# Engineering an antibody Fv against a Rhodanobacter DUF3606 protein

The target was a DUF3606 domain-containing protein from Rhodanobacter, or possibly one domain of it: MIASVGERINVRDRLSRAHWCGCFACSDQDLIEAVRTTGSTEVGVVGLYLATRYALESFDAGPRI

The starting binder was an antibody Fv: VH: QVQLVQSGAEVKKPGSSVKVSCKASGGTLRYVMDHWVRQAPGQGLEYLGYIIADYGHTNYNEKFKGRVTITADKSTSTAYMELSSLRSEDTAVYYCARGDLLRDESIMEYWGQGTMVTVSS VL: DVVMTQSPLSLPVTLGQPASISCRSSQSLEDSSGNNFLYWFQQRPGQSPRRLIYKASNLDSGVPDRFSGSGSGTDFTLKISRVEAEDVGVYYCMQSIDYPLTFGQGTKLEIK

In silico complex, binder last:
């Protein structure tokens, strides 16, 4: 999936959310959580969050702090 | 048991900058959110912003109009908050607080001991 | 910004008696899954804040069970069933539904 540097997700627009959910292969709820948690609508930041969660979900990761 | 250890108290003149550090004892900065909060004497808590070091992503409270910069050094597991163009009203205790990026229930679970910054002529 | 309003701001309590602190938000803190992004912190005199309650009603590890949280949407309550001397301090609510994160003004709990 290709995105412009600094491109943003319009979280209020159902079509924008559906587009990016397709790109990320995630649910609408997952996308909304990513935006809320990271505080960002930047496609790059949201994508990094979702990829991190996918990579670590099958993984018993203890506290990283 | 994780502890966040902050740098020592600072006395600064108006117009200067201060940089406060925050390091987890025995911990890491991987996949964490490091938040910064301040508290002026006798006042409540005020949010400054955060960093997600793994993403190079920061978010700052617009109230500070670009005077705050949050950075991290992953090799030392240390986050830094820098406040520039200091004013007397910036006199406060500055705290770092951390949580796990992927567990939103962990937000601000761990707090540093606080760093007193005094701005006076 | 989401405005968080606490009441009362000052709360003198007799040892062994209950205490109740209200927190209201200017917008709902509840997401579509029913989670409430509301947190309670305790700050004892001279100490850093310590988290007591996460997501409105969940008690943090090591926090005495005399503390409880309730509420949803815009209206939340922290309760202490029997106040002890060690409970003296300032209590803050905080929201994480939207950035910047914001705190209530604080409620100072004192033993009278």
């Amino acid at each position: 999936m290709i995105a412009s540097v600094g491109e943003r997700i319009n979280v209020r627009d159902r079509l924008s959310r559906a587009h990016w959910c397709g790109c990320f292969a995630c649910s609408d709820q997952d996308l909304i959580e990513a935006v809320r948690t990271t505080g960002s609508t930047e496609v790059g930041v949201v994508g990094l969050y979702l990829a991190t969660r996918y990579a670590l979900e099958s993984f018993d990761a203890g506290p990283r702090i | 048991q994780v502890q966040l250890v902050q740098s020592g108290a600072e006395v600064k003149k108006p117009g200067s900058s201060v940089k406060v550090s925050c390091k987890a004892s025995g911990g890491t900065l991987r996949y964490v959110m490091d938040h910064w909060v301040r508290q002026a004497p006798g006042q409540g808590l005020e949010y400054l912003g955060y960093i997600i070091a793994d993403y190079g992503h920061t978010n700052y409270n617009e109230k500070f109009k670009g005077r705050v910069t949050i950075t991290a050094d992953k090799s030392t597991s240390t986050a830094y908050m820098e406040l520039s163009s200091l004013r007397s009203e910036d006199t406060a205790v500055y705290y770092c607080a951390r949580g796990d990026l992927l567990r939103d229930e962990s937000i601000m679970e761990y707090w540093g001991q606080g760093t007193m910054v005094t701005v006076s002529s | 910004d989401v405005v968080m309003t606490q009441s009362p701001l000052s709360l003198p309590v007799t040892l062994g008696q209950p205490a109740s602190i209200s927190c209201r938000s200017s917008q709902s803190l509840e997401d579509s899954s029913g989670n409430n992004f509301l947190y309670w912190f305790q700050q004892r005199p001279g100490q850093s804040p310590r988290r007591l309650i996460y997501k409105a009603s969940n008690l943090d590890s090591g926090v005495p069970d005399r503390f409880s949280g309730s509420g949803s949407g815009t209206d939340f309550t922290l309760k202490i069933s029997r106040v002890e001397a060690e409970d003296v301090g300032v209590y803050y609510c905080m929201q994480s539904i939207d950035y910047p994160l914001t705190f209530g003004q604080g409620t100072k709990l004192e033993i009278k």

Residues are numbered sequentially along each chain. The prefixes H: and L: mark the antibody's heavy and light chains, and target residues have no prefix. All structures and binding outcomes here were computed, not measured, and may be mistaken.

In the starting model, heavy-chain loops covered a helical face made of Val45, Leu48, Tyr49, Thr52, Arg53 and Leu56. A more polar stretch presented Gln29, Glu33 and Arg36, then offered backbone hydrogen bonds at Thr37, Thr38 and Gly39, where helix gave way to loop. The heavy chain also reached Arg64 and Ile65 at the target's C terminus. Each variant was built on and compared with the best design so far, called the template.

## The helical face and its polar neighbor

The first variant combined H:Leu102 to Phe with L:Ser33 to Lys, and it came out ahead in the prediction. In CDR-H3, the phenylalanine lay against Tyr49, Thr52, Arg53 and Leu56, as leucine had, but offered a broader surface. In CDR-L1, lysine replaced serine's hydrogen bond to Gln29 with packing and formed a salt bridge to Glu33. Several surrounding contacts also shifted. Either substitution could have supplied the gain, and both entered the template.

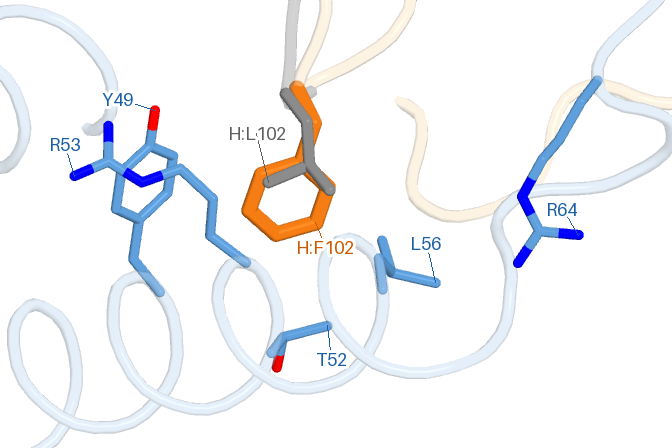
H:Leu102 to Phe is shown with the old side chain gray, the new one orange, and target residues Tyr49, Thr52, Arg53, Leu56 and Arg64 blue. In every panel, a dashed line is a polar contact in that particular model; a bond that most other predictions lack is treated as absent in the text.

H:Tyr55 to Phe, in CDR-H2, outperformed the new template in silico. Tyrosine had rested on Leu48 and Tyr49 while hydrogen bonding to Thr52 and the Leu48 backbone. Phenylalanine gave up those bonds and packed against all three residues. A partly buried hydroxyl must repay the cost of shedding water, and this one perhaps did not. The substitution was carried forward, although the salt bridge from L:Lys33 to Glu33 disappeared.

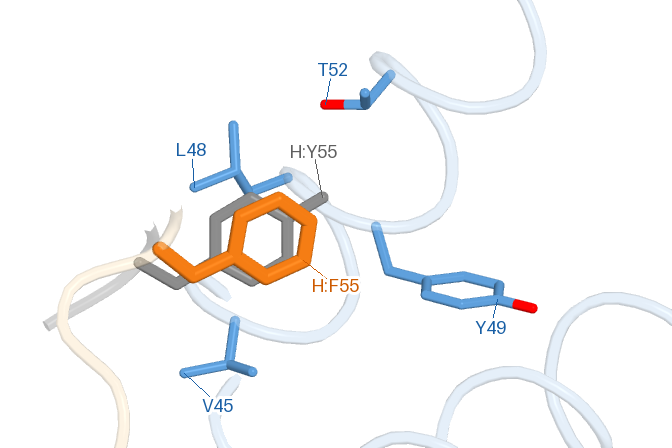
H:Tyr55 to Phe appears beside Val45, Leu48, Tyr49 and Thr52.

## Around Arg36

Changing H:Asp104 to Glu left the prediction about level, and the template stood. Both acids formed a salt bridge from CDR-H3 to Arg36, and both sat near the negatively charged Glu33. The extra methylene apparently did little to alter this balance of attraction and repulsion.

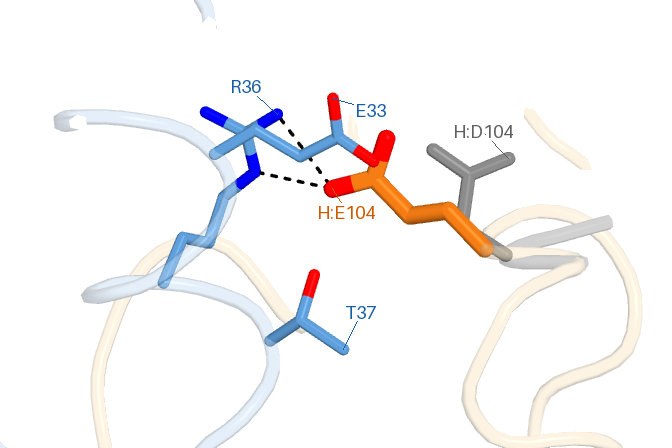
H:Asp104 to Glu is drawn with Glu33, Arg36 and Thr37.

L:Ile97 to Glu, in CDR-L3, made no appreciable computed difference and was not kept. An acid near Arg36 might have formed a salt bridge, but glutamate only grazed that residue, as isoleucine had.

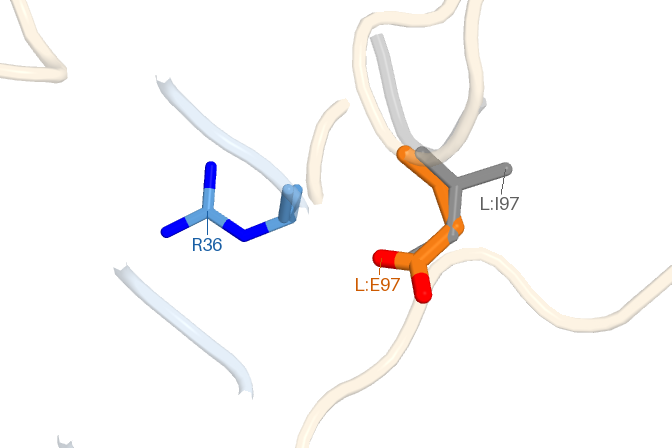
L:Ile97 to Glu is shown near Arg36.

## The Gly39 loop and the helical face

The substitution H:Asn59 to Arg was computed to be unfavorable. Arginine preserved the hydrogen bond from CDR-H2 to the Gly39 backbone, but L:Tyr99 lost its bond to the Thr37 backbone. The longer side chain may have disturbed the region where both antibody chains met the target.

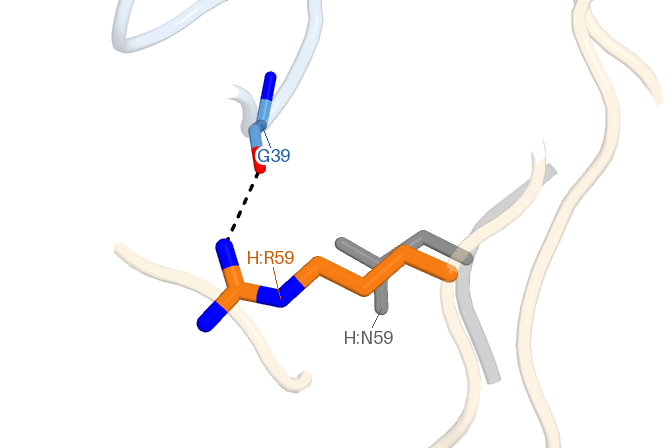
H:Asn59 to Arg appears next to Gly39.

With H:Tyr31 to Phe, in CDR-H1, the design performed much like the template in silico. Either ring lay against Thr52 and Leu56, suggesting that the hydroxyl mattered little here. The template retained tyrosine.

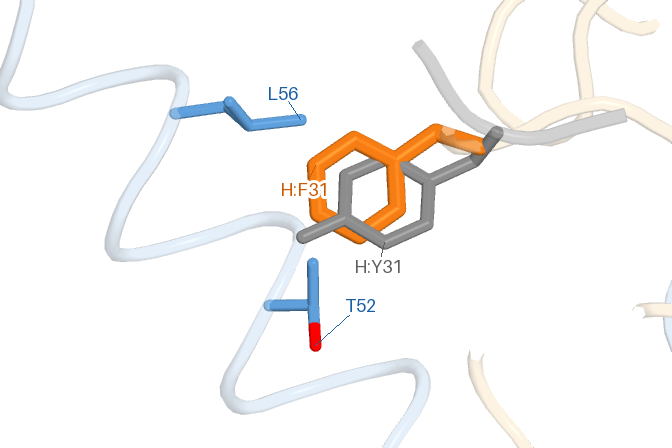
H:Tyr31 to Phe is drawn with Thr52 and Leu56.

A variant pairing L:Phe37 to Trp with L:Tyr99 to Phe came out far behind in the prediction. In the template, L:Phe37 leaned on Arg36, while L:Tyr99 touched Gly39 and bonded to the Thr37 backbone. The variant could not be placed reliably on the target, so its contacts were unknown. Added bulk at L:37, the missing hydroxyl at L:99, or both could have been responsible.

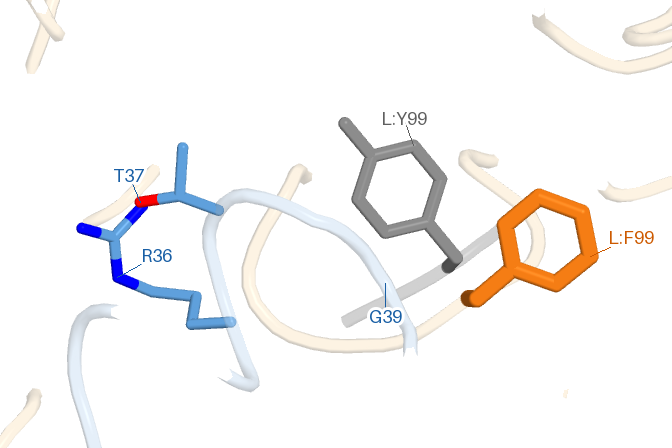
L:Tyr99 to Phe is shown with Arg36, Thr37 and Gly39.

## The patch around Tyr49

H:Phe102 to Arg underperformed severely in silico and yielded no dependable model of the complex. The ring had occupied the surface formed by Tyr49, Thr52, Arg53 and Leu56. Arginine would bring a positive charge into that packing site, close to Arg53, which plausibly explains the loss.

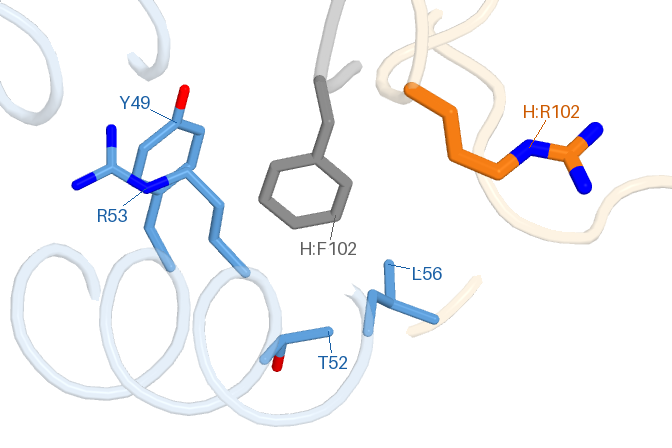
H:Phe102 to Arg is laid onto the template's pose beside Tyr49, Thr52, Arg53 and Leu56.

Together, H:Phe55 to Leu and H:Leu101 to Ile were computed to be unfavorable. Leucine at H:55 still met Leu48 and Tyr49 but no longer reached Thr52. Isoleucine at H:101, in CDR-H3, kept the packing against Tyr49 and added a hydrogen bond to it through its own backbone. Reduced coverage of the helix was one possible cause, though the two effects could not be separated.

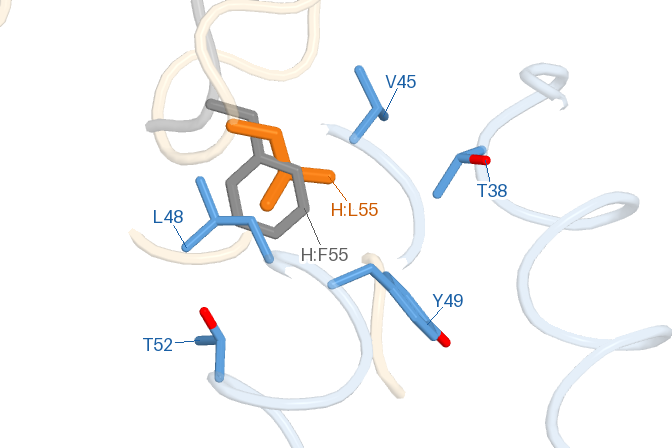
H:Phe55 to Leu appears among Thr38, Val45, Leu48, Tyr49 and Thr52.

The combination of H:Phe102 to Leu and L:Lys33 to Ser fell behind the template in the prediction. Serine recovered its hydrogen bond to Gln29 and leucine touched the same residues as the ring, but H:Phe55 lost contact with Thr52. This reversal supported the value of the first pair of substitutions without showing which mattered more.

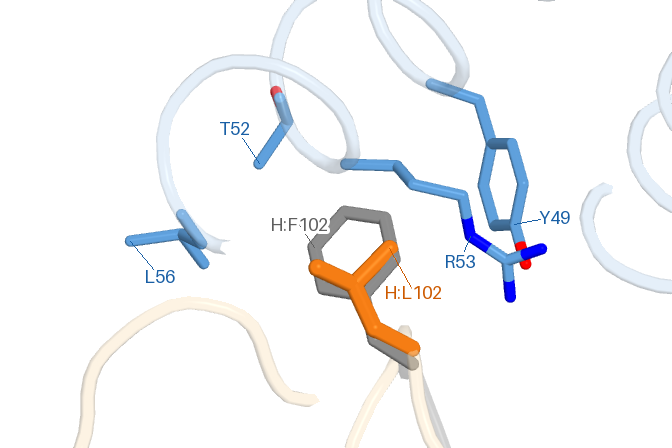
H:Phe102 to Leu is drawn with Tyr49, Thr52, Arg53 and Leu56.

On its own, H:Leu101 to Val underperformed in silico. Both side chains touched Tyr49, so the contacts did not explain the result. Valine is shorter and, like the isoleucine tried earlier, branches next to the backbone, which may have suited this loop less well.

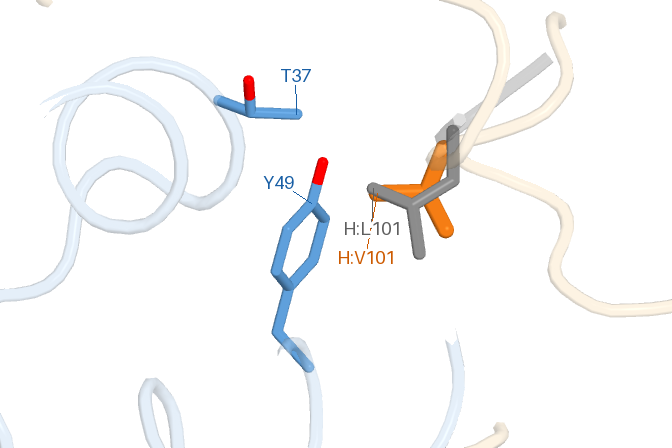
H:Leu101 to Val is shown beside Thr37 and Tyr49.

Introducing H:Ile52 to Thr along with H:Phe102 to Trp was computed to be strongly unfavorable, and no trustworthy binding arrangement emerged. Threonine would offer less nonpolar surface where H:Ile52, in CDR-H2, had met Thr38. Tryptophan might have been too large for the site by Tyr49. Neither explanation was tested alone.

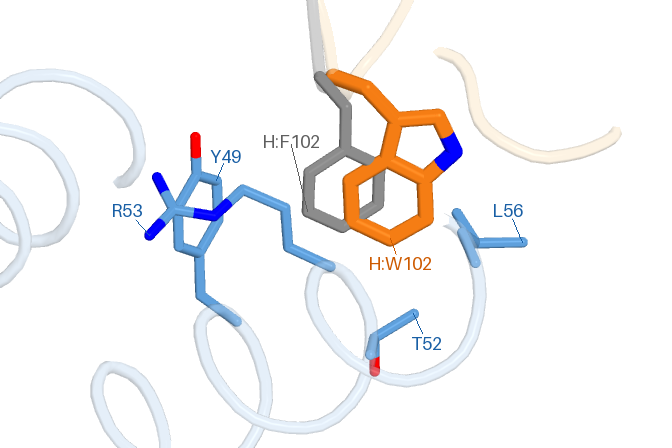
H:Phe102 to Trp is superimposed on the template's pose with Tyr49, Thr52, Arg53 and Leu56.

H:Phe102 to Ala put the design far behind in the prediction, with its position on the target unresolved. A methyl group could hardly span the surface from Tyr49 to Leu56 as the ring had. Taken with the arginine result, this suggested that H:102 needed both bulk and hydrophobic character.

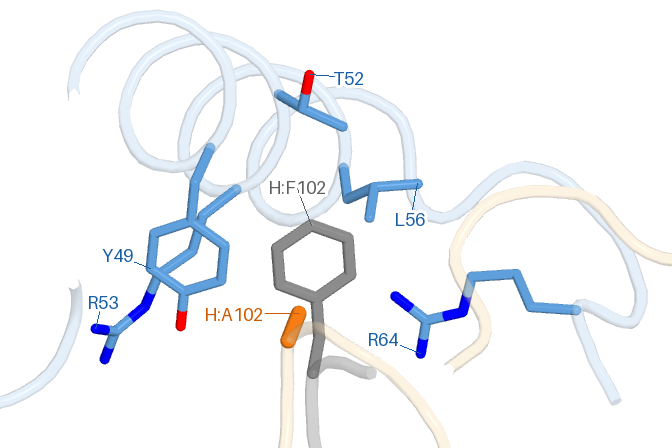
H:Phe102 to Ala appears with Tyr49, Thr52, Arg53, Leu56 and Arg64.

## The stretch from Gln29 to Gly39

The variant carrying L:Tyr99 to Arg underperformed the template in silico. Arginine kept tyrosine's contacts with Thr37 and Gly39 and added a hydrogen bond to the Arg36 backbone, but H:Asn59 lost its bond to Gly39. This mirrored the arginine substitution at H:59, suggesting that the two positions depended on each other.

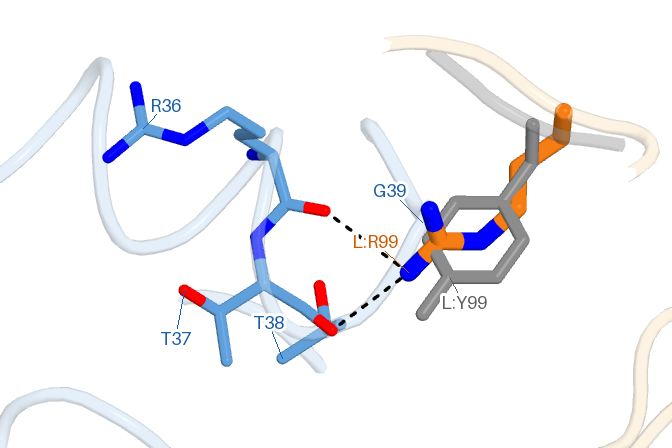
L:Tyr99 to Arg is drawn beside Arg36, Thr37, Thr38 and Gly39.

H:Ile52 to Asn, made together with L:Ser32 to Gln, was computed to be highly unfavorable and left the docking uncertain. The isoleucine had packed against Thr38, whereas the CDR-L1 serine had only brushed Gln29. Both variants with a polar residue at H:52 thus fared badly, hinting at a nonpolar preference, but each carried a second substitution.

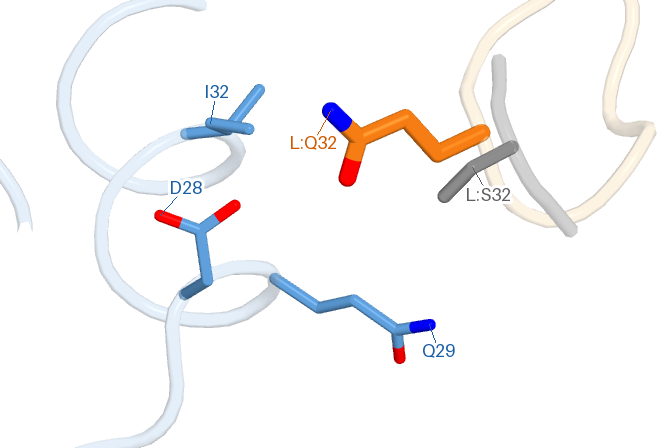
L:Ser32 to Gln is laid onto the template's pose near Asp28, Gln29 and Ile32.

When H:His57 to Arg accompanied L:Phe37 to Gln, the design trailed by a wide margin in the prediction. The CDR-H2 histidine had bonded to the Thr38 backbone and rested against Val45, while the phenylalanine had lain against Arg36. Flexible polar chains may have been poor replacements for these rings, but no reliable complex was available to show which change did the harm.

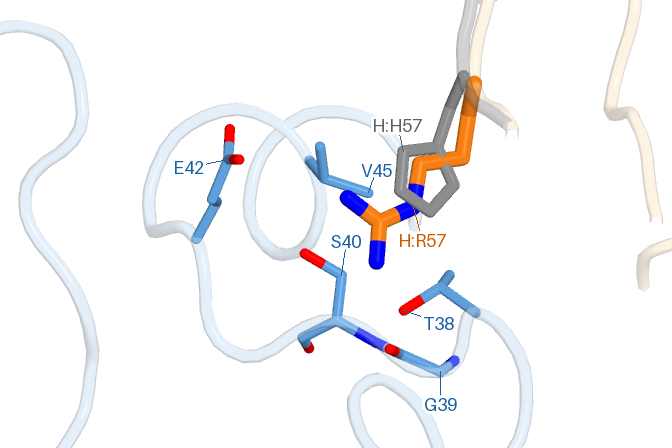
H:His57 to Arg is overlaid on the template's pose with Thr38, Gly39, Ser40, Glu42 and Val45.

H:Asn59 to Gly greatly underperformed in silico, giving no credible placement on the target. Glycine removed the amide side chain at the position bonded to Gly39 and may also have loosened the antibody's backbone. With arginine unfavorable too, a compact polar side chain seemed the best fit.

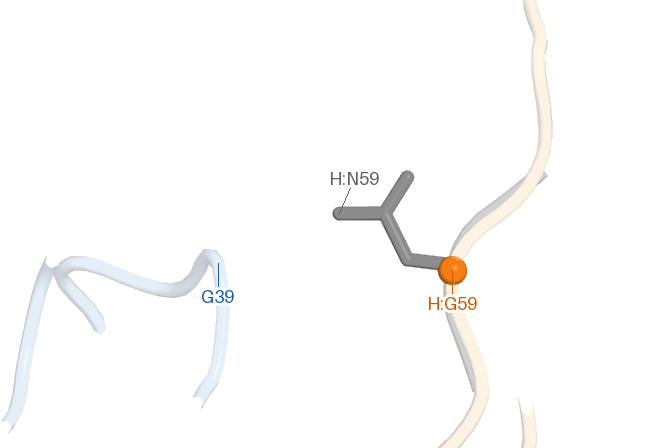
H:Asn59 to Gly is set onto the template's pose beside Gly39.

The pair H:Tyr50 to Asp and H:Asn59 to Thr came out far behind in the prediction. These CDR-H2 positions lost their hydrogen bonds to the backbones of Thr38 and Gly39, respectively. Aspartate made no lasting contact, threonine only skimmed those two residues, and H:Phe55 slipped off Thr52. The shorter side chains probably lacked the necessary reach, although their shares of the loss were unknown.

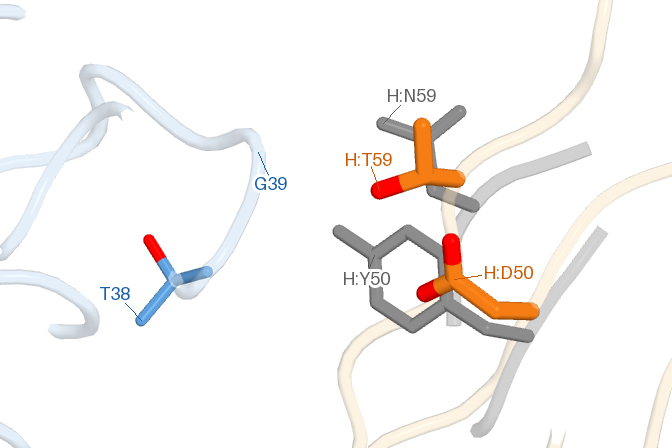
H:Tyr50 to Asp and H:Asn59 to Thr are shown with Thr38 and Gly39.

## The whole interface

The best design carried H:Tyr55 to Phe, H:Leu102 to Phe and L:Ser33 to Lys: VH: QVQLVQSGAEVKKPGSSVKVSCKASGGTLRYVMDHWVRQAPGQGLEYLGYIIADFGHTNYNEKFKGRVTITADKSTSTAYMELSSLRSEDTAVYYCARGDLFRDESIMEYWGQGTMVTVSS VL: DVVMTQSPLSLPVTLGQPASISCRSSQSLEDSKGNNFLYWFQQRPGQSPRRLIYKASNLDSGVPDRFSGSGSGTDFTLKISRVEAEDVGVYYCMQSIDYPLTFGQGTKLEIK

It far outperformed the starting antibody in silico, and its interface was modelled with moderate confidence. The initial contacts with Arg64 and Ile65 were absent, while H:Arg30 touched Leu56 and formed a salt bridge with Asp60.

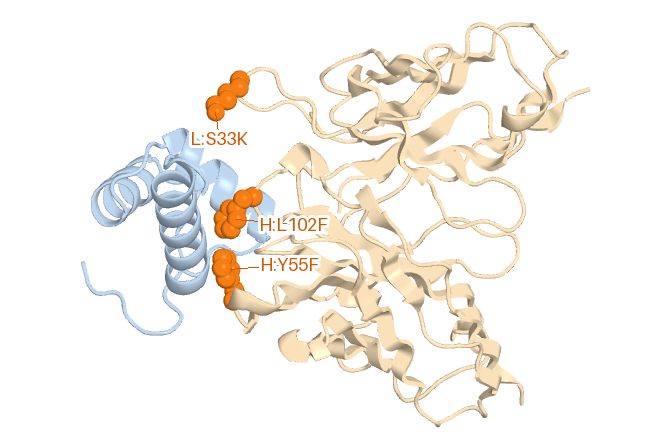
The final complex is shown with the target pale blue, the binder pale orange, and side chains that differ from the start as orange spheres.

On the helical face from Leu48 to Leu56, the predictions favored hydrophobic coverage, with phenylalanine at H:55 and H:102 and leucine at H:101. They argued against a tiny or positively charged residue at H:102, a ring hydroxyl at H:55 and valine at H:101.

Around Thr37 to Gly39, they favored keeping the residues that hydrogen bonded to the target's backbone. The evidence was clearest for H:Asn59 and L:Tyr99, where arginine was best avoided at either position, as was glycine at H:59. Support for H:Tyr50 and H:His57, for nonpolar packing by H:Ile52 and L:Phe37, and for lysine at L:33 came only from paired substitutions. Positions H:31, H:104 and L:97 each tolerated the one change tried. Overall, the predictions favored a binder that laid nonpolar rings on the helix while preserving its hydrogen bonds to the backbone around Gly39.